Client: The site on this Bacillaceae 8-oxo-dGTPase mixes greasy side chains on strands with charged loops, so a binder must cover the former while satisfying polar groups close by.

The target is: MKSFFDLRGQLVRLAFGENPFPQEPKHVFVLCRYRDRWLLTDHKKRGWEFPGGKIEAGEDAKDAAVREVYEETGGVVDRLVPIGQYQVFDEREAFVKKIFFATIREIRQRPHYHETNGPLLVDEETLAKPLNDRFSFLMRDSVVAESIRYLKENRLPDILSPEGSENGKG

The starting 69-residue minibinder is: SRLYRQFRRELGSGLTRRAIERSIRRAQRQGYTPAQIRAALAELVPQIFDQFSNDEPIELTRVVPRLLS

This is the structural model for those sequences.
Amino acid sequence: MKSFFDLRGQLVRLAFGENPFPQEPKHVFVLCRYRDRWLLTDHKKRGWEFPGGKIEAGEDAKDAAVREVYEETGGVVDRLVPIGQYQVFDEREAFVKKIFFATIREIRQRPHYHETNGPLLVDEETLAKPLNDRFSFLMRDSVVAESIRYLKENRLPDILSPEGSENGKG
Amino acid sequence: SRLYRQFRRELGSGLTRRAIERSIRRAQRQGYTPAQIRAALAELVPQIFDQFSNDEPIELTRVVPRLLS
Repeated sequence: MKSFFDLRGQLVRLAFGENPFPQEPKHVFVLCRYRDRWLLTDHKKRGWEFPGGKIEAGEDAKDAAVREVYEETGGVVDRLVPIGQYQVFDEREAFVKKIFFATIREIRQRPHYHETNGPLLVDEETLAKPLNDRFSFLMRDSVVAESIRYLKENRLPDILSPEGSENGKG
Repeated sequence: SRLYRQFRRELGSGLTRRAIERSIRRAQRQGYTPAQIRAALAELVPQIFDQFSNDEPIELTRVVPRLLS
């Protein structure tokens, strides 16, 4: 469990594992891996960020994650693993975002990407360094850095690789 | 940290708006930076969260941005 203030001054609680918070999630946040790179979207208002959004009525968190990745990037999810949650203390209420790791089989071009300008690929090393303001505030607090650390400690990028044969066969 | 232990004594019984404000202002007079104060308050939350309702940590979101601009 870690706590910090995000760039908008909101208190955040971050935990990994299956459903660490009892409150049902209202949003998804999806760390997307395409081959050896991270797949982000260029949000029109917020900047570069991992795909995500609200879980819609009648939709579970897994379906929302797959939908948001496709809508915002054209990415076709191969494997999808929940890795944790973070709770945001807004001035009016606390709400939960569910964190997924996704491997991407292919990226399809779409006629539009809704609230984003579509996909971009980012090198592994770029997210290992402090991020500039081209990146959304959602990328520039501890959630992304701690999530990537968790993925590496559990070797999830290697284990869940779409090809498995290049790095994961051993 | 030294500031974390100070805040734990001052806020351990509750995260009321007035108590948070008083603790922040005291730390400012002692010369702590906004970053140090935010870090100590954030460290406190996991240690005492089960003692509070979900609404009490919201007071940190309401007070901290106002006083630590």

Consultant: All structures and binding outcomes here are computed, not measured. The starting design has no reliable placement on the target.

Client: What does p.Val64Leu do in the binder's fourth helix?

Consultant: Predicted affinity falls. Leucine adds a carbon, but neither design docks clearly enough to show why that matters.

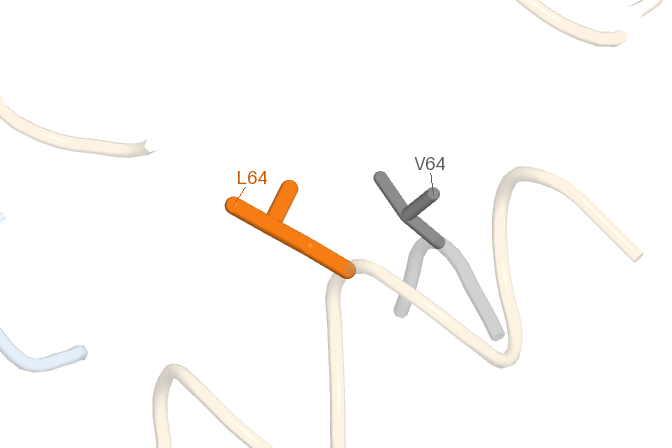
Substitution p.Val64Leu, with the old side chain gray and the new orange; target residues, blue elsewhere, are too distant to draw. Dashes in these pictures mark polar contacts in a single prediction; a bond that most other predictions lack is treated as absent in the text.

Client: And p.Ala42Arg, in helix 3, with p.Arg62Lys, in helix 4?

Consultant: The modelled interaction gets weaker. The pair adds positive charge, but no dependable contacts explain the loss.

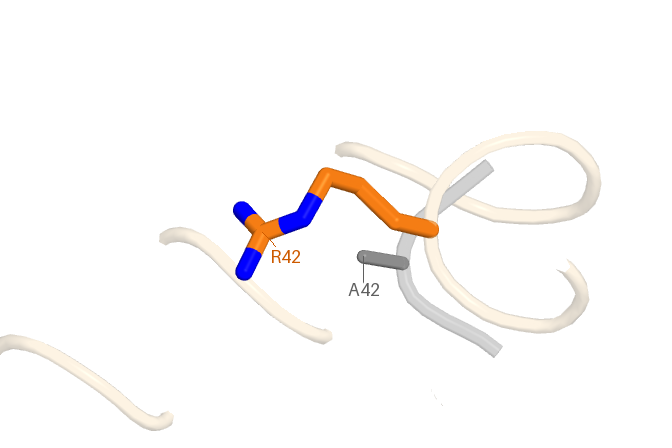
Substitution p.Ala42Arg, with no target residue nearby.

Client: What about p.Ala42Ile with p.Arg62Tyr?

Consultant: Predicted affinity falls again. Both positions become more hydrophobic, and the placement stays uncertain.

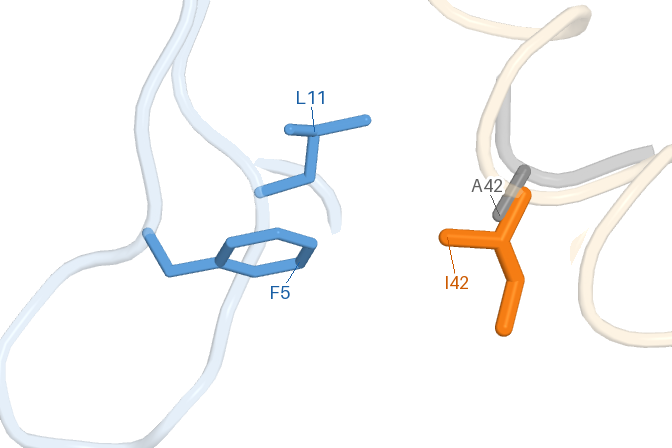
Substitution p.Ala42Ile near target Phe5 and Leu11.

Client: How does p.Leu41Trp fare in helix 3?

Consultant: It weakens the modelled interaction. With no settled pose, the large ring's role is unclear.

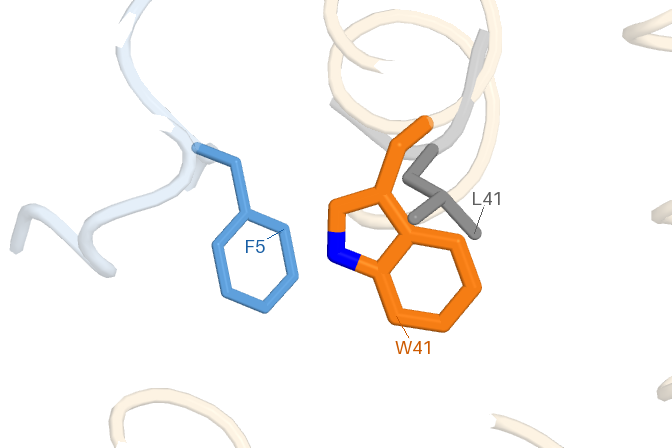
Substitution p.Leu41Trp near target Phe5.

Client: And p.Ile58Asn in helix 4?

Consultant: Predicted affinity rises, making this the best design so far. A credible pose appears, although Asn58 makes no consistent target contact. A small polar group may suit the charged loop nearby better than isoleucine does.

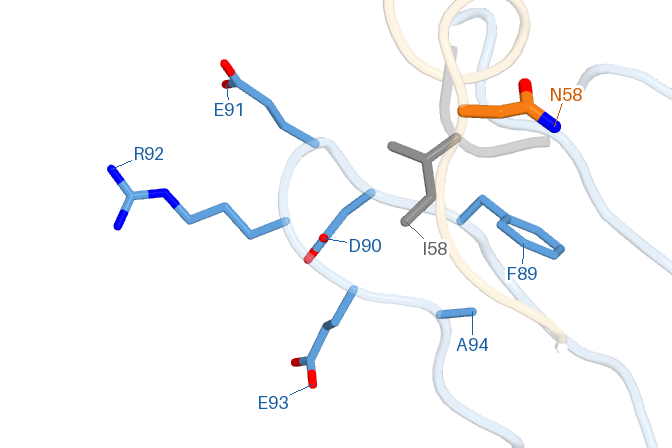
Substitution p.Ile58Asn beside target Phe89 through Ala94.

Client: With Asn58 kept, what does p.Pro57Leu do next door?

Consultant: The modelled interaction gets weaker. Pro57 rests against target Arg92 and Glu93, whereas the leucine variant has no clear placement. Proline's compact ring may fit this arrangement better.

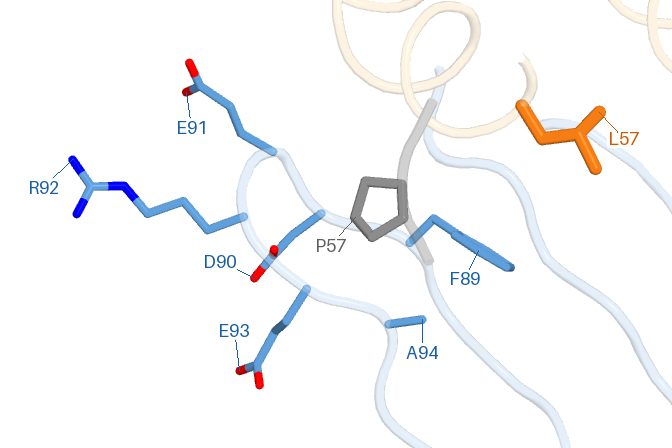
Substitution p.Pro57Leu near target Phe89, Arg92 and Glu93.

Client: What about p.Ala42Met?

Consultant: Predicted affinity falls sharply. Alanine's methyl group lies against target Phe5, and docking becomes uncertain with methionine, suggesting little room for a long side chain.

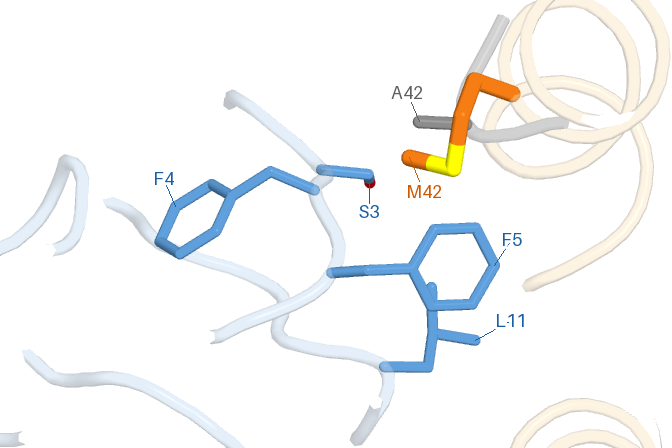
Substitution p.Ala42Met near target Ser3, Phe4, Phe5 and Leu11.

Client: And p.Ala42Gly with p.Asp55Ala?

Consultant: The modelled interaction gets much weaker, and no reliable pose remains. Glycine removes the methyl against target Phe5, while alanine shortens a helix 4 side chain that meets target Gln23. Either could be responsible.

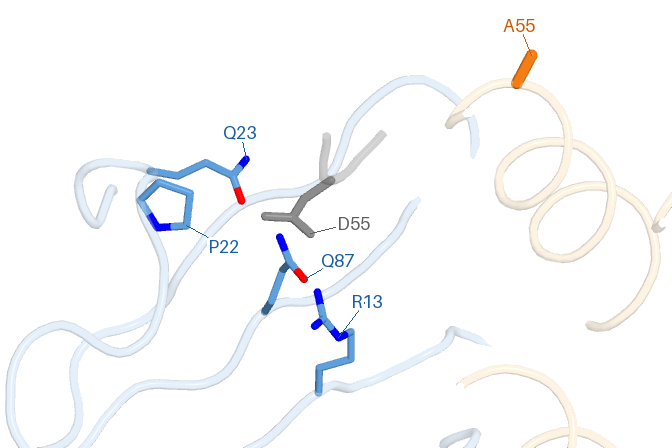
Substitution p.Asp55Ala near target Arg13, Pro22, Gln23 and Gln87.

Client: How about p.Arg62Gln with p.Val64Met?

Consultant: Predicted affinity falls steeply. Arg62 only grazes target Glu91, while Val64 sits against target Phe5 and Gly9. Lost charge or added length might explain why the variant fails to settle.

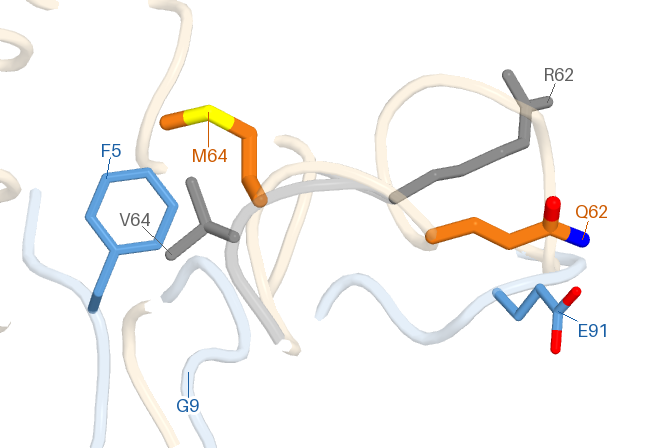
Substitutions p.Arg62Gln and p.Val64Met near target Phe5, Gly9 and Glu91.

Client: What do p.Val45Ile and p.Glu56Asp do?

Consultant: Together they weaken the modelled interaction. Val45 in helix 3 contacts target Ser3, Phe5 and Leu11, and Glu56 in helix 4 brushes target Phe89. Isoleucine may crowd its patch, but the variant's placement is too doubtful to tell.

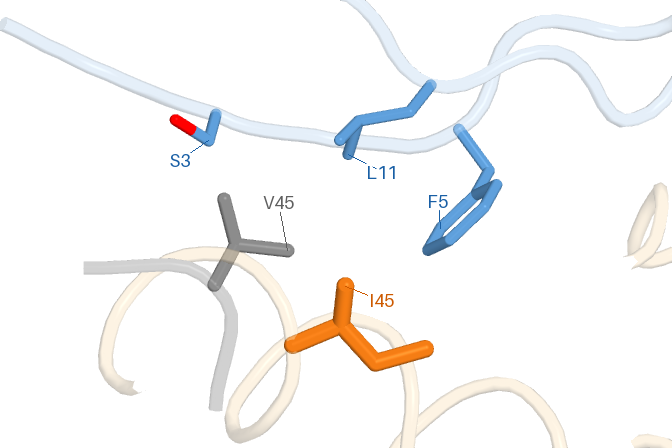
Substitution p.Val45Ile near target Ser3, Phe5 and Leu11.

Client: And p.Arg62Lys alone?

Consultant: Predicted affinity falls a long way, and the pose becomes unreliable. Lysine keeps the positive charge, and arginine's slight contact with target Glu91 does not explain so large a loss.

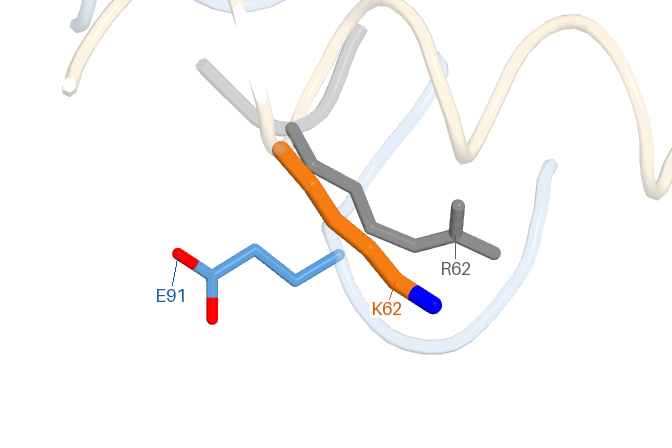
Substitution p.Arg62Lys near target Glu91.

Client: What about p.Val64Arg with p.Pro65Leu?

Consultant: The modelled interaction gets far weaker. Both original residues lie against target Gly9, and Val64 also meets target Phe5. No clear docking survives, perhaps because of the added bulk or a charge on a nonpolar patch.

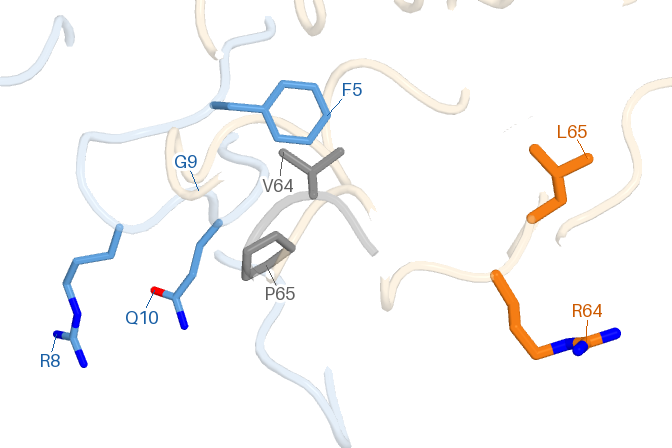
Substitutions p.Val64Arg and p.Pro65Leu near target Phe5, Arg8, Gly9 and Gln10.

Client: How does p.Val64Leu fare with Asn58 present?

Consultant: Predicted affinity falls heavily, and the placement turns uncertain. Leucine is hydrophobic too, so the surface at target Phe5 and Gly9 seems to favor valine's shorter shape.

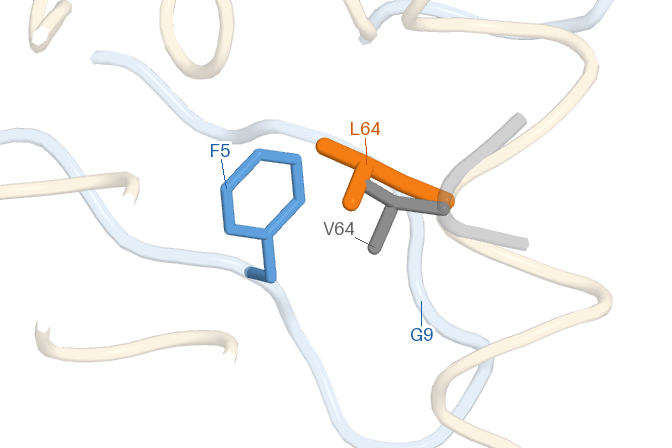
Substitution p.Val64Leu near target Phe5 and Gly9.

Client: And p.Pro46Glu, in helix 3, with p.Pro65His, in helix 4?

Consultant: The modelled interaction gets much stronger, and both substitutions carry forward. Pro46 has no lasting contact, whereas Glu46 lies against target Met1 and Lys2 and hydrogen-bonds to the backbone of target Ser3. His65 keeps proline's contact with target Gly9 and adds hydrogen bonds to the target's Glu91 and Arg8 backbone.

The pose also shifts. Asn58 now bonds to the target backbone at Asp90 and Glu93, and Pro57 trades target Glu93 for Phe89, while Val45 leaves target Phe5 and Phe49 leaves target Leu11. Removing prolines may also steady the helices, but neither substitution can take sole credit.

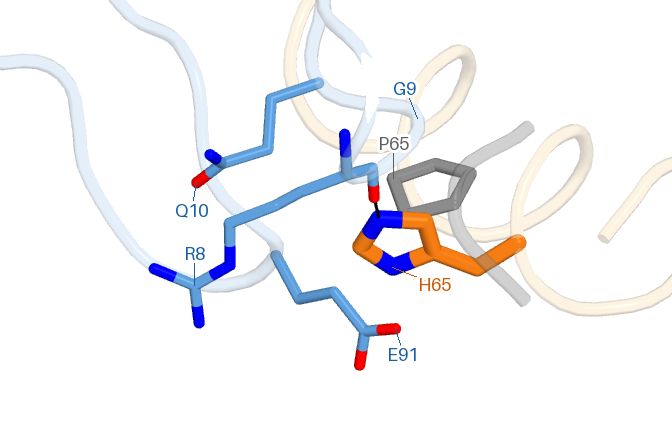
Substitution p.Pro65His near target Arg8, Gly9, Gln10 and Glu91.

Client: What does p.Thr61Ser do in helix 4?

Consultant: Predicted affinity is about unchanged, so threonine stays. Serine keeps the hydrogen bonds to the target backbone at Leu11 and Phe89 but loses packing against target Gln10, Phe89 and Asp90. His65 also loses its bond to target Glu91. The backbone bonds may matter more than threonine's methyl group.

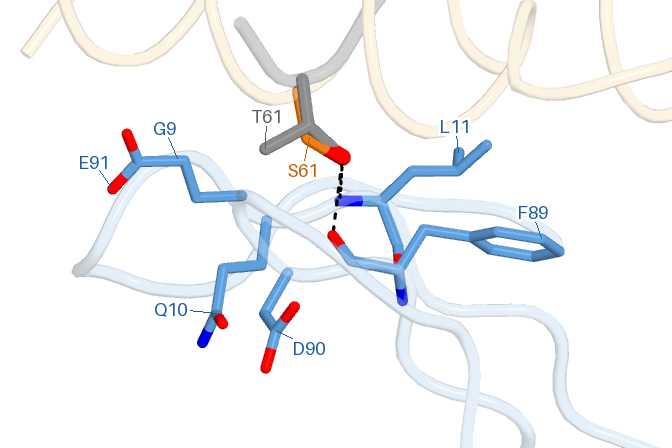
Substitution p.Thr61Ser near target Gln10, Leu11, Phe89 and Asp90.

Client: How about p.Phe49Gly, in helix 3, with p.Pro57Leu?

Consultant: Predicted affinity rises greatly, giving the best design so far. Phe49 leans on target Arg13 and Phe89, while glycine merely grazes that arginine. Leu57 keeps proline's contact with target Phe89 and also reaches target Leu11. Meanwhile, Asp50 gains a salt bridge with target Arg13, and Asn54 settles against target Phe89 and Ala94.

Since p.Pro57Leu alone lowers predicted affinity in the earlier background, leucine may need the shifted pose or the space the ring vacates. Alternatively, glycine may supply the gain.

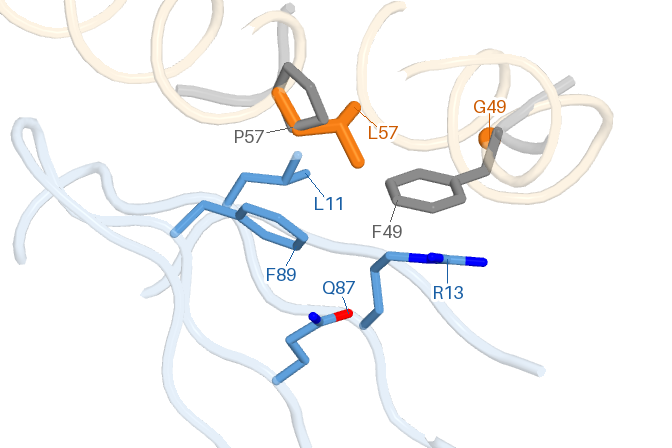
Substitutions p.Phe49Gly and p.Pro57Leu near target Leu11, Arg13, Gln87 and Phe89.

Client: And p.Asn54Ser with p.His65Met, both in helix 4?

Consultant: The modelled interaction holds about level, and neither is kept. Ser54 gives up target Ala94 and only skims target Phe89. Met65 loses histidine's hydrogen bonds but still covers target Gly9 and Glu91. That packing, plus a new contact between Asn58 and target Phe89, may compensate.

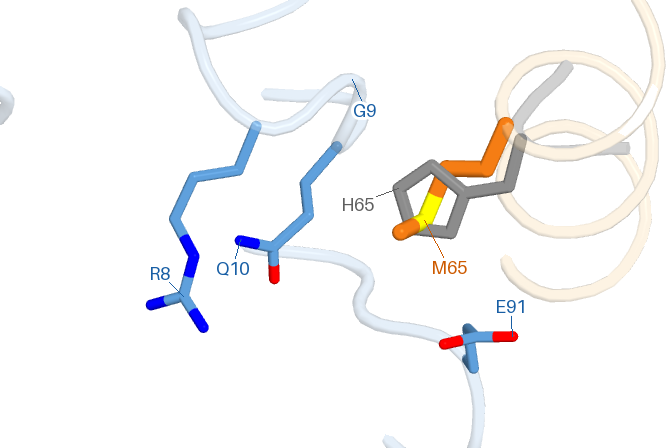
Substitution p.His65Met near target Arg8, Gly9, Gln10 and Glu91.

Client: What about p.Glu46Asn with p.Asn54Leu?

Consultant: Predicted affinity falls. The shorter, neutral Asn46 still bonds to target Ser3 but no longer meets target Met1 and Lys2, while Leu54 retains target Phe89 and Ala94. Asn58 gains contacts, but Thr61 leaves target Asp90 and His65 loses its bonds to the target backbone. Losing glutamate's reach and charge is a plausible cause, though no variant isolates it.

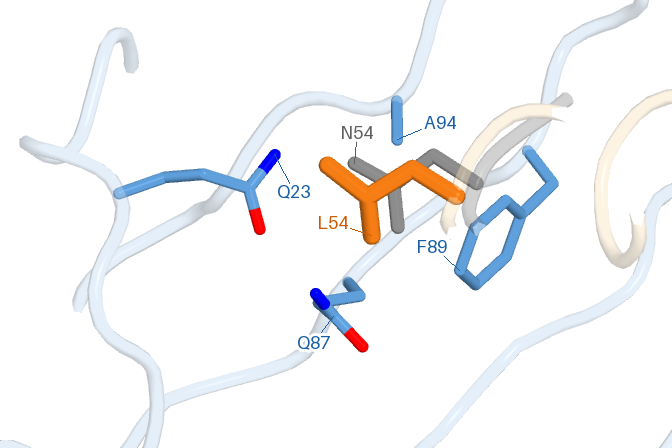
Substitution p.Asn54Leu near target Gln23, Gln87, Phe89 and Ala94.

Client: And p.Leu57Tyr with p.Asn58Tyr?

Consultant: The modelled interaction gets far weaker. Tyr57 adds target Arg13 to leucine's partners. Tyr58 spreads along the target loop and bonds to its backbone at Ala94, but gives up asparagine's bonds to target Asp90 and Glu93. Asn54 and Thr61 both lose packing, so the rings may gain their contacts by displacing better-fitting ones.

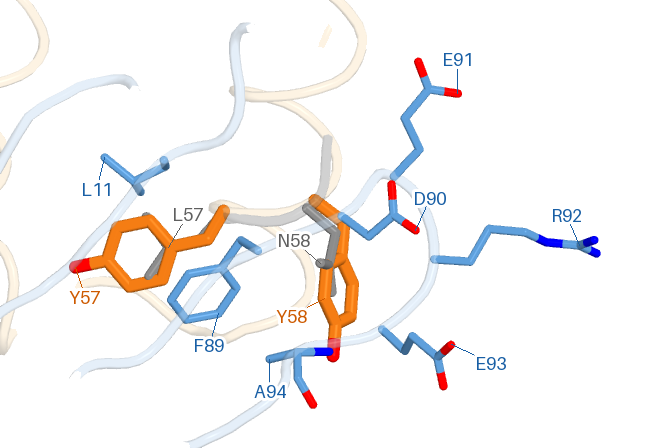
Substitutions p.Leu57Tyr and p.Asn58Tyr near target Leu11 and Phe89 through Ala94.

Client: Which design is best overall?

Consultant: The one carrying p.Pro46Glu, p.Phe49Gly, p.Pro57Leu, p.Ile58Asn and p.Pro65His. Its interface is confidently modelled, and its predicted affinity is far above that of the start.

Its sequence is: SRLYRQFRRELGSGLTRRAIERSIRRAQRQGYTPAQIRAALAELVEQIGDQFSNDELNELTRVVHRLLS

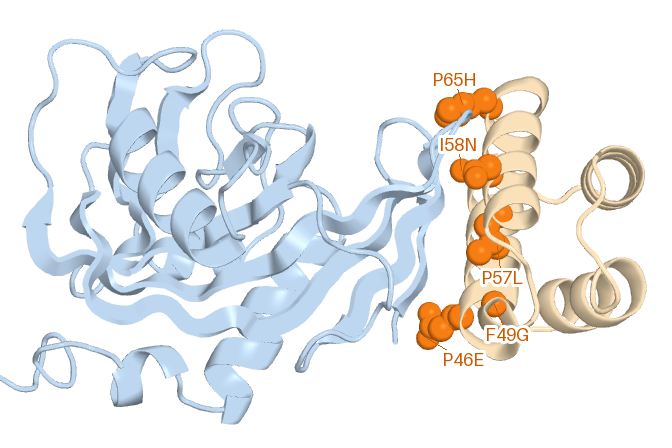
The whole complex, with the target pale blue, the binder pale orange and side chains that differ from the start as orange spheres.

Client: So what does this target want from a binder?

Consultant: The predictions favor closely fitted nonpolar packing combined with hydrogen bonds to the target backbone, supplied by helices 3 and 4. Binder Arg38, Leu41, Ala42, Leu60 and Val64 gather around target Phe5. Val45 and Leu57 cover target Leu11, and Asn54 and Leu57 meet target Phe89, with Leu57 favored in company with Gly49.

On the polar side, they favor glutamate at binder position 46 for the target's N-terminus, Asp50 opposite target Arg13, asparagine at 58 for the loop backbone, threonine or serine at 61, and arginine rather than lysine at 62, beside target Glu91. Position 65 suits a side chain spanning target Gly9 and Glu91: histidine or, alongside Ser54, methionine. The predictions argue against enlarging Ala42 or Val64, and against paired tyrosines at 57 and 58.